Side-chain changes in a nanobody modeled against a universal stress protein

The starting design is a nanobody (VHH) that sits across a helix and a neighboring strand of its target, a universal stress protein. Every structure here is a computer model of the pair, and every outcome is a prediction rather than a measurement.

Target sequence: MYEDILVPTDGSRGTMQAIEHALELAGANSTVHVLSVVDQRIYLAAGGDQQDAVIQSLRDDAIDAVEKCADECEGACDTTTAIREGVPHRVILEYADEHDIDVVVMGTHGRTGRDKLASLGSVTERVVENAHRPVLVVHIDE

Starting nanobody: DVQLVESGGGLVQPGGSLRLSCAASESITSKDRFAWYRQGPGEQRELVAVIFRKGSTIYADSVKGRFTISRDNAKNMVYLLMSNLRPEDTAVYYCNRVGGGPWGQGTQVTVSS

Folding the sequences together gives this model.
């Protein structure tokens, strides 16, 4: 039984499928941690005079993502939510260490919807390579 | 249109408390989400706290355990209770609806010995 389950919601496809699998892992005393990361690499790349608008848009997206995922968990298990800014895989790994996460549940990134070759997104790949705990990777059909 | 006006800022000593208010110009409902942000000197505006449609909350790590966001839909108010204030909390504080429009004037909080 996993007590603390981390589901990163960094805007990748299939976050809802990852949540569904996390809920299947959760027991009565489990907490599902819904974490969205505002990717600083995106807004830093936007440049000076556009940066504020880009970061605000990314924050709004993160808030939406966290709320949708937390709503899916409502009534099924205890949920905690967080929004962080930084480099996604680093933030995910740091959060997992800080909260003694038992398992990280992440999705893959399918290429296009009909692509038969599975590909692992760069954030998921980095988390798998560097995690000191179980990582469950959910195949995403898109 | 919902217009939001921040108030309640001021000069406080380290360790002090302050309650910021955010008044909406029209009725707010359970469908609205609100957030507090702050911008320190020479810094980018950063997210401080969010209160979601169902009343759950998120806080920045730097303020967790010290700040509390709340809302009173009947009074069209959103609040930020700040406790154990530190000099690094010095900033202009802004309230906005998530996905909302232009920023307001904000309210200045200065924490100085």
């Amino acid at each position: 039984m996993y007590e603390d389950i981390l589901v990163p919601t960094d805007g990748s496809r299939g976050t809802m499928q990852a949540i569904e699998h996390a809920l299947e892992l959760a027991g009565a005393n489990s907490t599902v941690h819904v974490l969205s990361v505002v990717d600083q690499r995106i807004y830093l790349a936007a440049g000076g005079d556009q940066q504020d608008a880009v970061i605000q848009s990314l924050r709004d997206d993160a808030i939406d993502a966290v709320e949708k995922c937390a709503d899916e968990c409502e009534g099924a298990c205890d949920t905690t939510t967080a929004i962080r800014e930084g480099v996604p895989h680093r933030v995910i790994l740091e959060y997992a260490d800080e909260h003694d996460i038992d398992v990280v549940v992440m999705g893959t990134h399918g290429r296009t919807g009909r692509d038969k070759l599975a590909s692992l997104g760069s954030v998921t790949e980095r988390v798998v390579e560097n995690a000191h705990r179980p990582v469950l990777v959910v195949h995403i059909d898109e | 249109d919902v217009q939001l006006v921040e108030s309640g800022g001021g000069l406080v000593q380290p360790g002090g408390s302050l309650r910021l208010s955010c008044a909406a110009s029209e009725s707010i409902t359970s469908k609205d989400r609100f957030a507090w942000y702050r911008q320190g000197p020479g810094e980018q505006r950063e997210l401080v706290a969010v209160i979601f449609r169902k009343g759950s909350t998120i806080y920045a790590d730097s303020v967790k355990g010290r700040f509390t966001i709340s809302r009173d839909n009947a009074k069209n108010m959103v609040y930020l209770l700040m406790s154990n204030l530190r000099p690094e909390d010095t900033a202009v504080y802004y309230c906005n609806r998530v996905g909302g429009g232009p920023w307001g004037q904000g309210t200045q909080v200065t924490v100085s010995s």

Residues are numbered sequentially along each chain, without antibody-specific numbering. On the target's helix, the nanobody's V50, F52 and V98 gather around I63, while its R33 and R53 meet the acidic side chains just beyond. Its I58 lies along the target's strand, and framework residues Y37 and W103 rest against target Q56. Each trial alters the template, meaning the best design so far, and is judged against it. All changes are in the nanobody.

Trial 1. V50F replaces a CDR2 valine that rests against target I63. The change is computed to be strongly unfavorable, and the model cannot place the nanobody reliably. Phenylalanine is hydrophobic too, but its ring may need more room than this site offers.

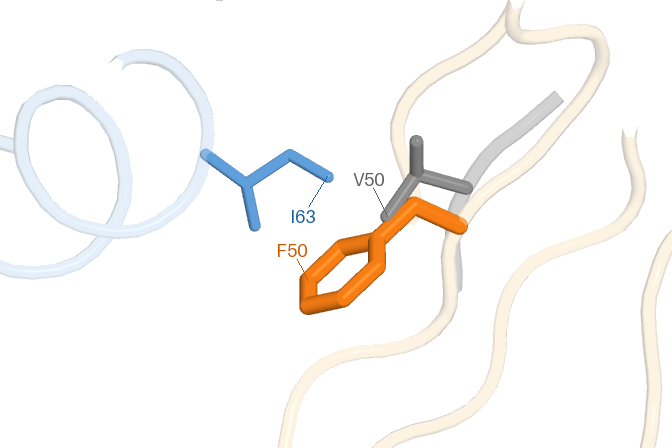
V50F beside target I63, with the old side chain in gray, the new one in orange and target residues in blue. In every panel, a dashed line is a polar contact in that particular model; the text follows the consensus of the predictions, so the two can differ.

Trial 2. V98W enlarges the CDR3 valine that also touches target I63. The computed effect is very unfavorable, with no dependable binding geometry. The bulky indole probably crowds the helix where valine fits.

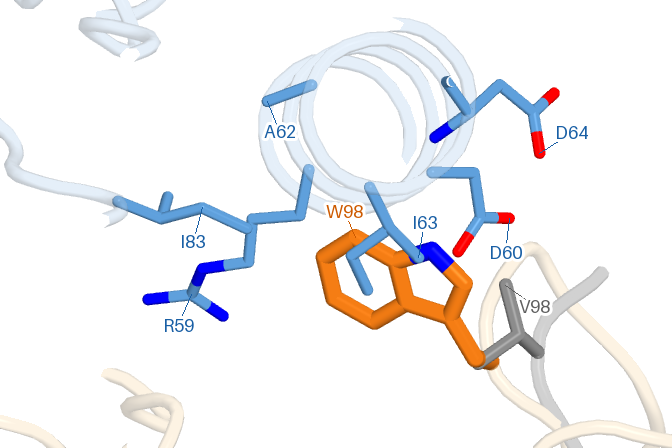
V98W, overlaid on the template's pose, with target R59, D60, A62, I63, D64 and I83.

Trial 3. R53A and Y59F are made together in CDR2. R53 lies against target E67, forming a salt bridge and a backbone hydrogen bond with it, whereas Y59 has no lasting target contact. The pair is computed to be about neutral, so the template stays. Neither new residue holds a contact with the target. The arginine's salt bridge appears dispensable here, perhaps because nanobody R33 also pairs with E67, though Y59F could be masking a loss.

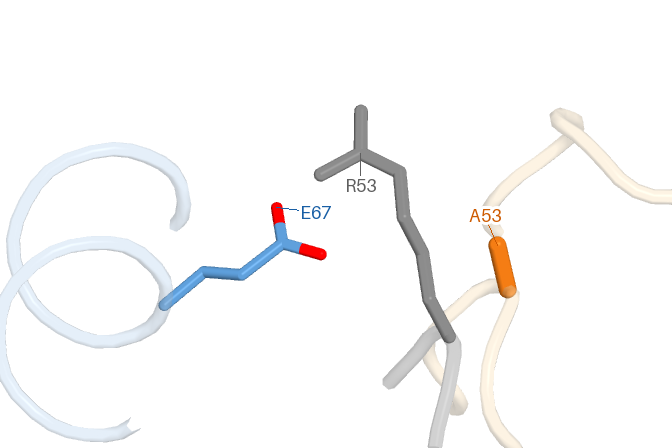
R53A with target E67.

Trial 4. T57D puts a negative charge on a CDR2 position that only grazes target T81. This is computed to be highly unfavorable, and the nanobody's placement becomes uncertain. So faint a contact does not explain the loss. Aspartate may suit this acidic target poorly, or threonine's branched side chain may support the local backbone.

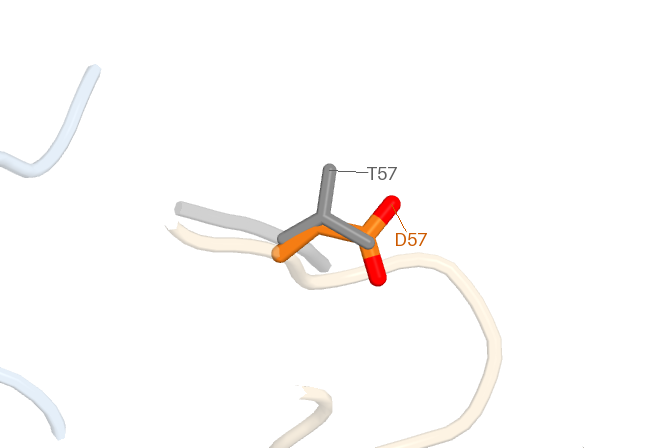
T57D, with no target residue near enough to be drawn.

Trial 5. S30N in CDR1 and S56G in CDR2 replace serines that have no persistent contact with the target. Together they are computed to be favorable, and the variant becomes the template. Neither new residue engages the target, but nanobody F52 now reaches target V66, and nanobody K54 trades its salt bridge with target D71 for simple packing. The benefit may come from a small adjustment of the loops, and it cannot be assigned to either change alone.

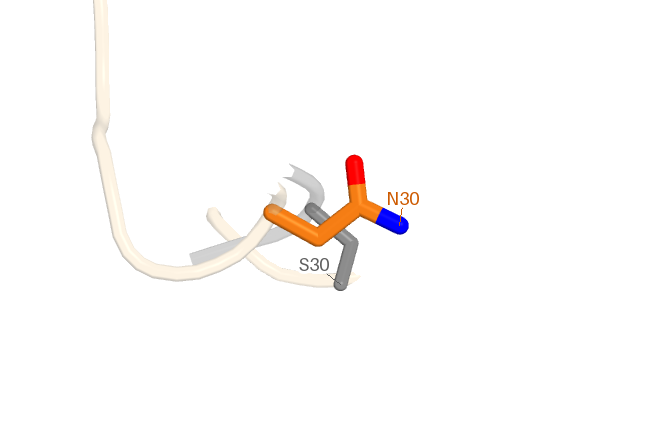
S30N, with no target residue within drawing range.

Trial 6. F52P removes the CDR2 ring that covers target I63, V66 and E67. The result is computed to be unfavorable. Of those residues, proline touches only E67. Nanobody K54 gains a backbone hydrogen bond to target E67 and recovers its salt bridge with D71, but loses the one with E74, and nanobody I58 leaves target T81. The new polar contacts apparently do not repay the lost hydrophobic cover.

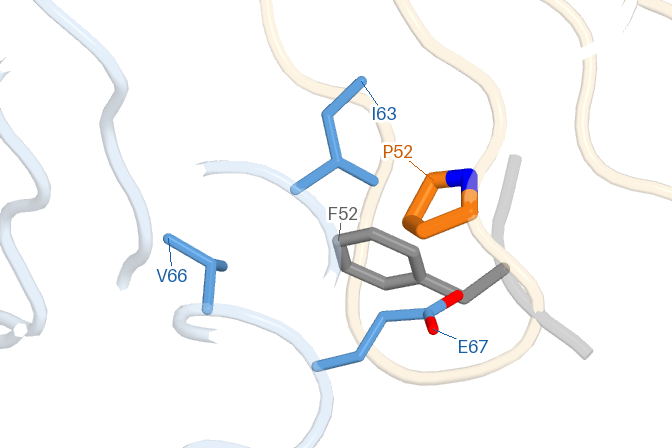
F52P with target I63, V66 and E67.

Trial 7. R33H and R53K alter both arginines facing the acidic part of the helix. R33, in CDR1, forms salt bridges with target D64 and E67, and R53 holds E67 through its charge and its backbone. The combination is computed to be strongly unfavorable, leaving no trustworthy model of the complex. Lysine keeps its charge, while histidine is shorter and mostly neutral. That makes R33H the likelier cause, although the trial does not separate them.

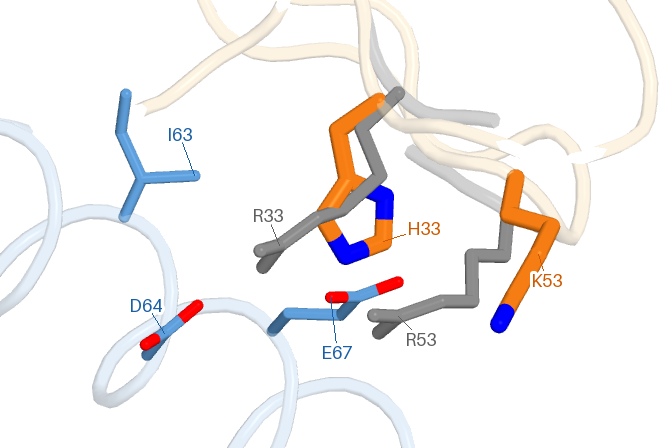
R33H and R53K, overlaid on the template's pose, with target I63, D64 and E67.

Trial 8. I58V trims a methyl group from the CDR2 residue touching target V66, T81 and I83. The change is computed to be favorable and joins S30N and S56G in the template. Valine lies along T81, A82 and I83, and framework K64 gains a hydrogen bond to the backbone of target T81. Nanobody K54, meanwhile, lets go of target D71 and E74. The smaller side chain probably allows a closer fit to the strand, outweighing those losses.

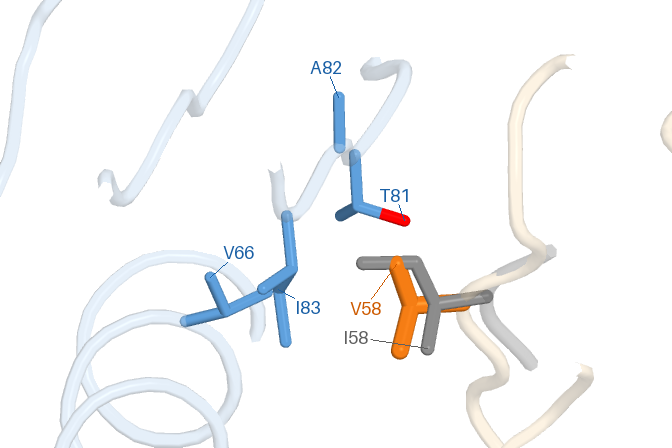
I58V with target V66, T81, A82 and I83.

Trial 9. F52S puts a small polar side chain in place of the ring spanning target I63, V66 and E67. The computed outcome is sharply unfavorable, and no clear pose emerges. Like proline, serine is probably too small to cover this largely hydrophobic patch.

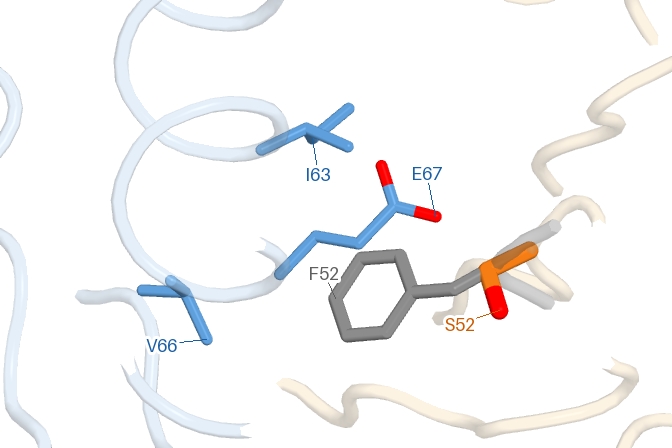
F52S with target I63, V66 and E67.

Trial 10. T57D is now paired with V58R. In the current template, T57 makes a backbone hydrogen bond to target T81, and V58 lies against T81, A82 and I83. The pair is computed to be very unfavorable, with the nanobody's position unresolved. A long, charged arginine seems ill suited to the close fit on the strand, but T57D was already costly in trial 4 and could account for the result.

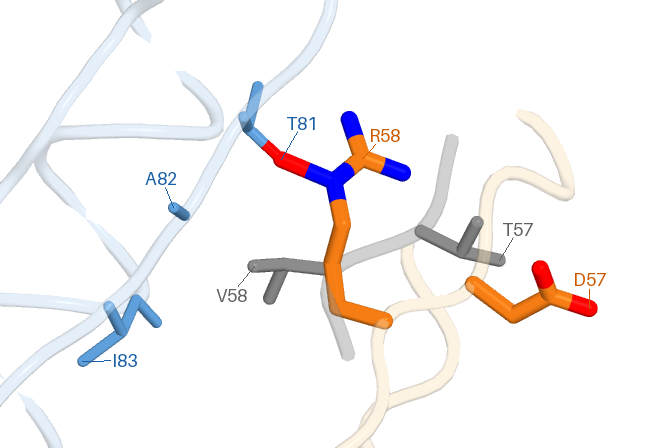
V58R and T57D with target T81, A82 and I83.

Trial 11. R33L replaces the arginine that bridges target D64 and E67, and F52W enlarges the ring over I63, V66 and E67. These changes are computed to be highly unfavorable, and the model offers no reliable arrangement. Leucine cannot form salt bridges, and tryptophan may be too large. Either could be responsible.

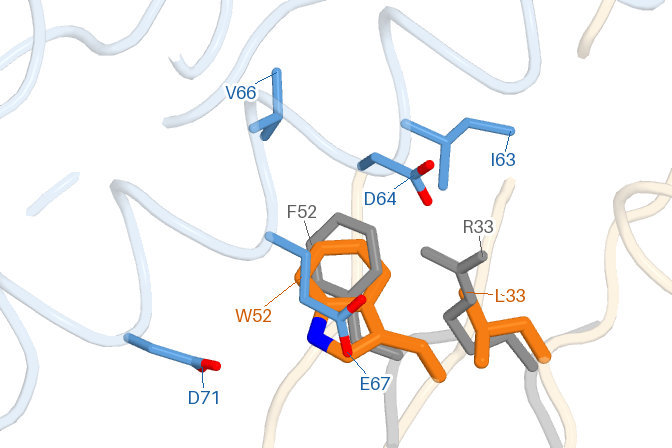
F52W and R33L, overlaid on the template's pose, with target I63, D64, V66, E67 and D71.

Trial 12. V58A shortens the side chain lying along target T81, A82 and I83. With it comes G99S in CDR3, where glycine's backbone hydrogen-bonds to target D60. The computed effect is strongly unfavorable. Serine keeps that bond and adds another to D60, and nanobody K54 again touches target D71, but alanine only brushes T81 and I83. Lost packing on the strand is a plausible cause, although replacing glycine could also strain CDR3.

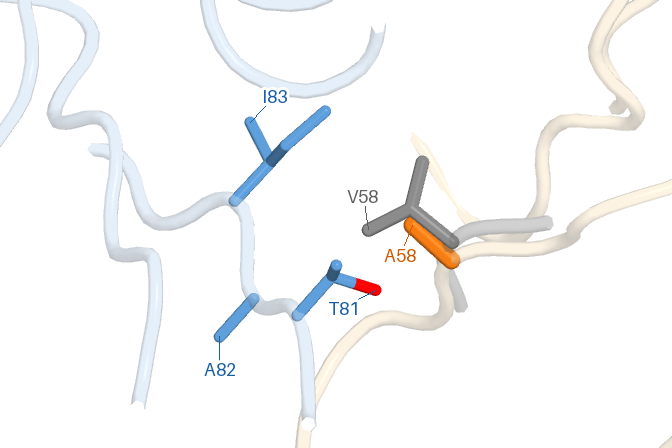
V58A with target T81, A82 and I83.

Trial 13. V50M and F52I reshape the hydrophobic cluster, where V50 touches target I63 and F52 touches I63, V66 and E67. The variant is computed to be very unfavorable and cannot be positioned with any certainty. Both replacements are nonpolar, which suggests that shape matters here as well as hydrophobicity. Their separate effects are unknown.

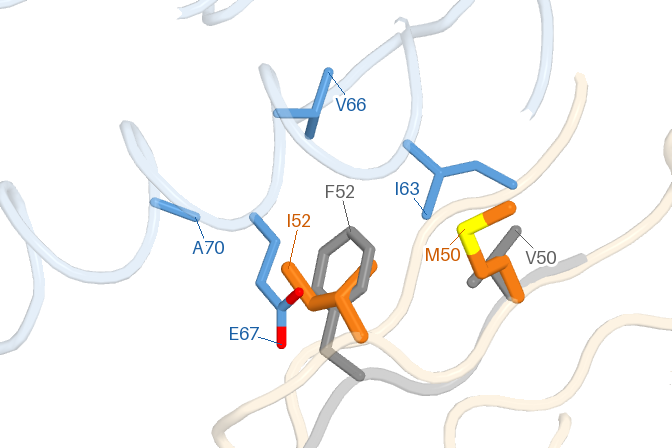
F52I and V50M, overlaid on the template's pose, with target I63, V66, E67 and A70.

Trial 14. R33L is made alone, replacing the salt-bridge partner of target D64 and E67. It is computed to be strongly unfavorable, again without a credible pose. This site most likely needs a long, positively charged side chain. R33L could thus explain trial 11 by itself, leaving the effect of F52W open.

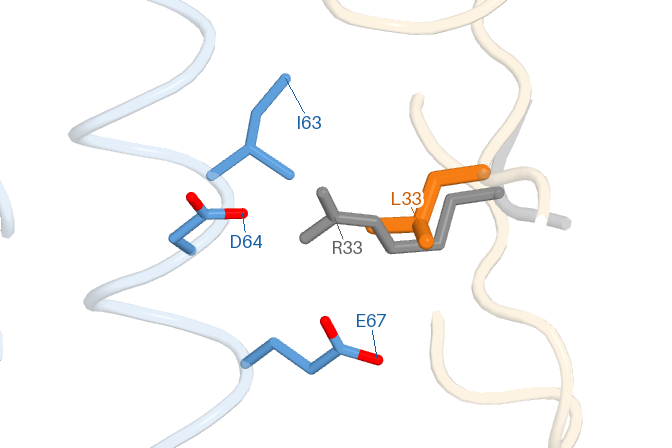
R33L, overlaid on the template's pose, with target I63, D64 and E67.

Trial 15. R53N and V98N introduce asparagine in CDR2 and CDR3. R53 has a salt bridge and a backbone hydrogen bond to target E67, and V98 now rests against target D60 and I63. Together the changes are computed to be highly unfavorable. N53 scarcely reaches E67 and N98 keeps no regular target contact, although nanobody R33 comes to touch I63. Either loss could loosen the hold on the helix.

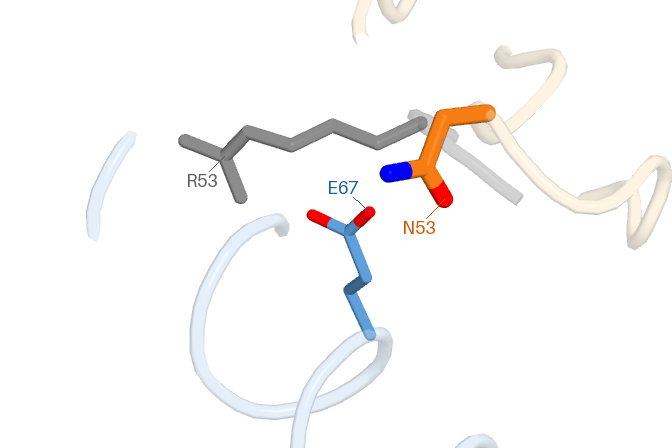
R53N with target E67.

Trial 16. R53N is made by itself, at the arginine bonded to target E67. Its computed effect is very unfavorable, enough to explain trial 15 without V98N. Asparagine only skims E67. Lost charge is an incomplete explanation, since alanine was tolerated alongside Y59F in trial 3. Asparagine may disturb the loop, or the arginine may matter more now that nanobody K54 has lost its salt bridges.

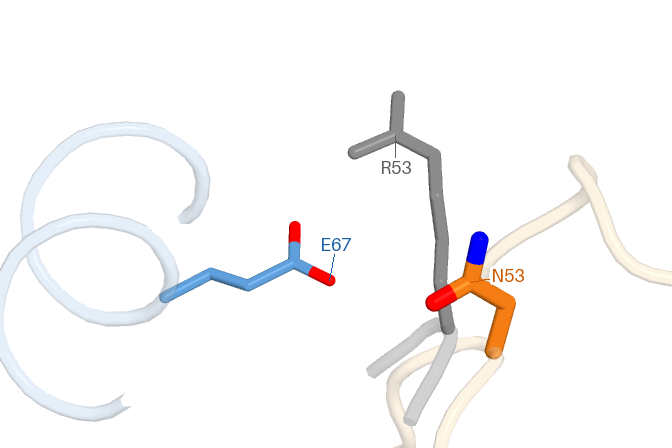
R53N beside target E67.

The best design overall is the template from trial 8, carrying S30N, S56G and I58V. It is computed to be much more favorable than the start, and its interface is predicted with moderate confidence.

Final nanobody: DVQLVESGGGLVQPGGSLRLSCAASESITNKDRFAWYRQGPGEQRELVAVIFRKGGTVYADSVKGRFTISRDNAKNMVYLLMSNLRPEDTAVYYCNRVGGGPWGQGTQVTVSS

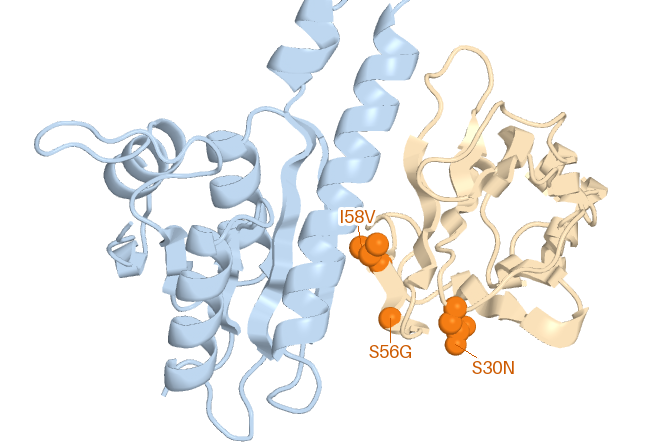
The whole final complex, with the target in pale blue, the nanobody in pale orange and the side chains that differ from the start as orange spheres.

On this target, the predictions favor closely fitted hydrophobic side chains bordered by positive charge. Around target I63 and V66, they favor valine at nanobody positions 50 and 98 and phenylalanine at 52. Target D64 and E67 call for arginine at 33, and arginine is the safest choice at 53. Along target T81 to I83, they favor valine at 58, with threonine at 57 and lysine at 64 supplying hydrogen bonds. Asparagine at 30 and glycine at 56 are supported as a pair. Framework contacts, including Y37 and W103 against target Q56 and D61 with target R84, persist but were never varied.

The predictions argue against large rings at 50 or 98, proline or serine at 52, leucine at 33, asparagine at 53 and aspartate at 57. They also caution against collecting polar contacts at the expense of packing, since the variants that made that trade were computed to be unfavorable.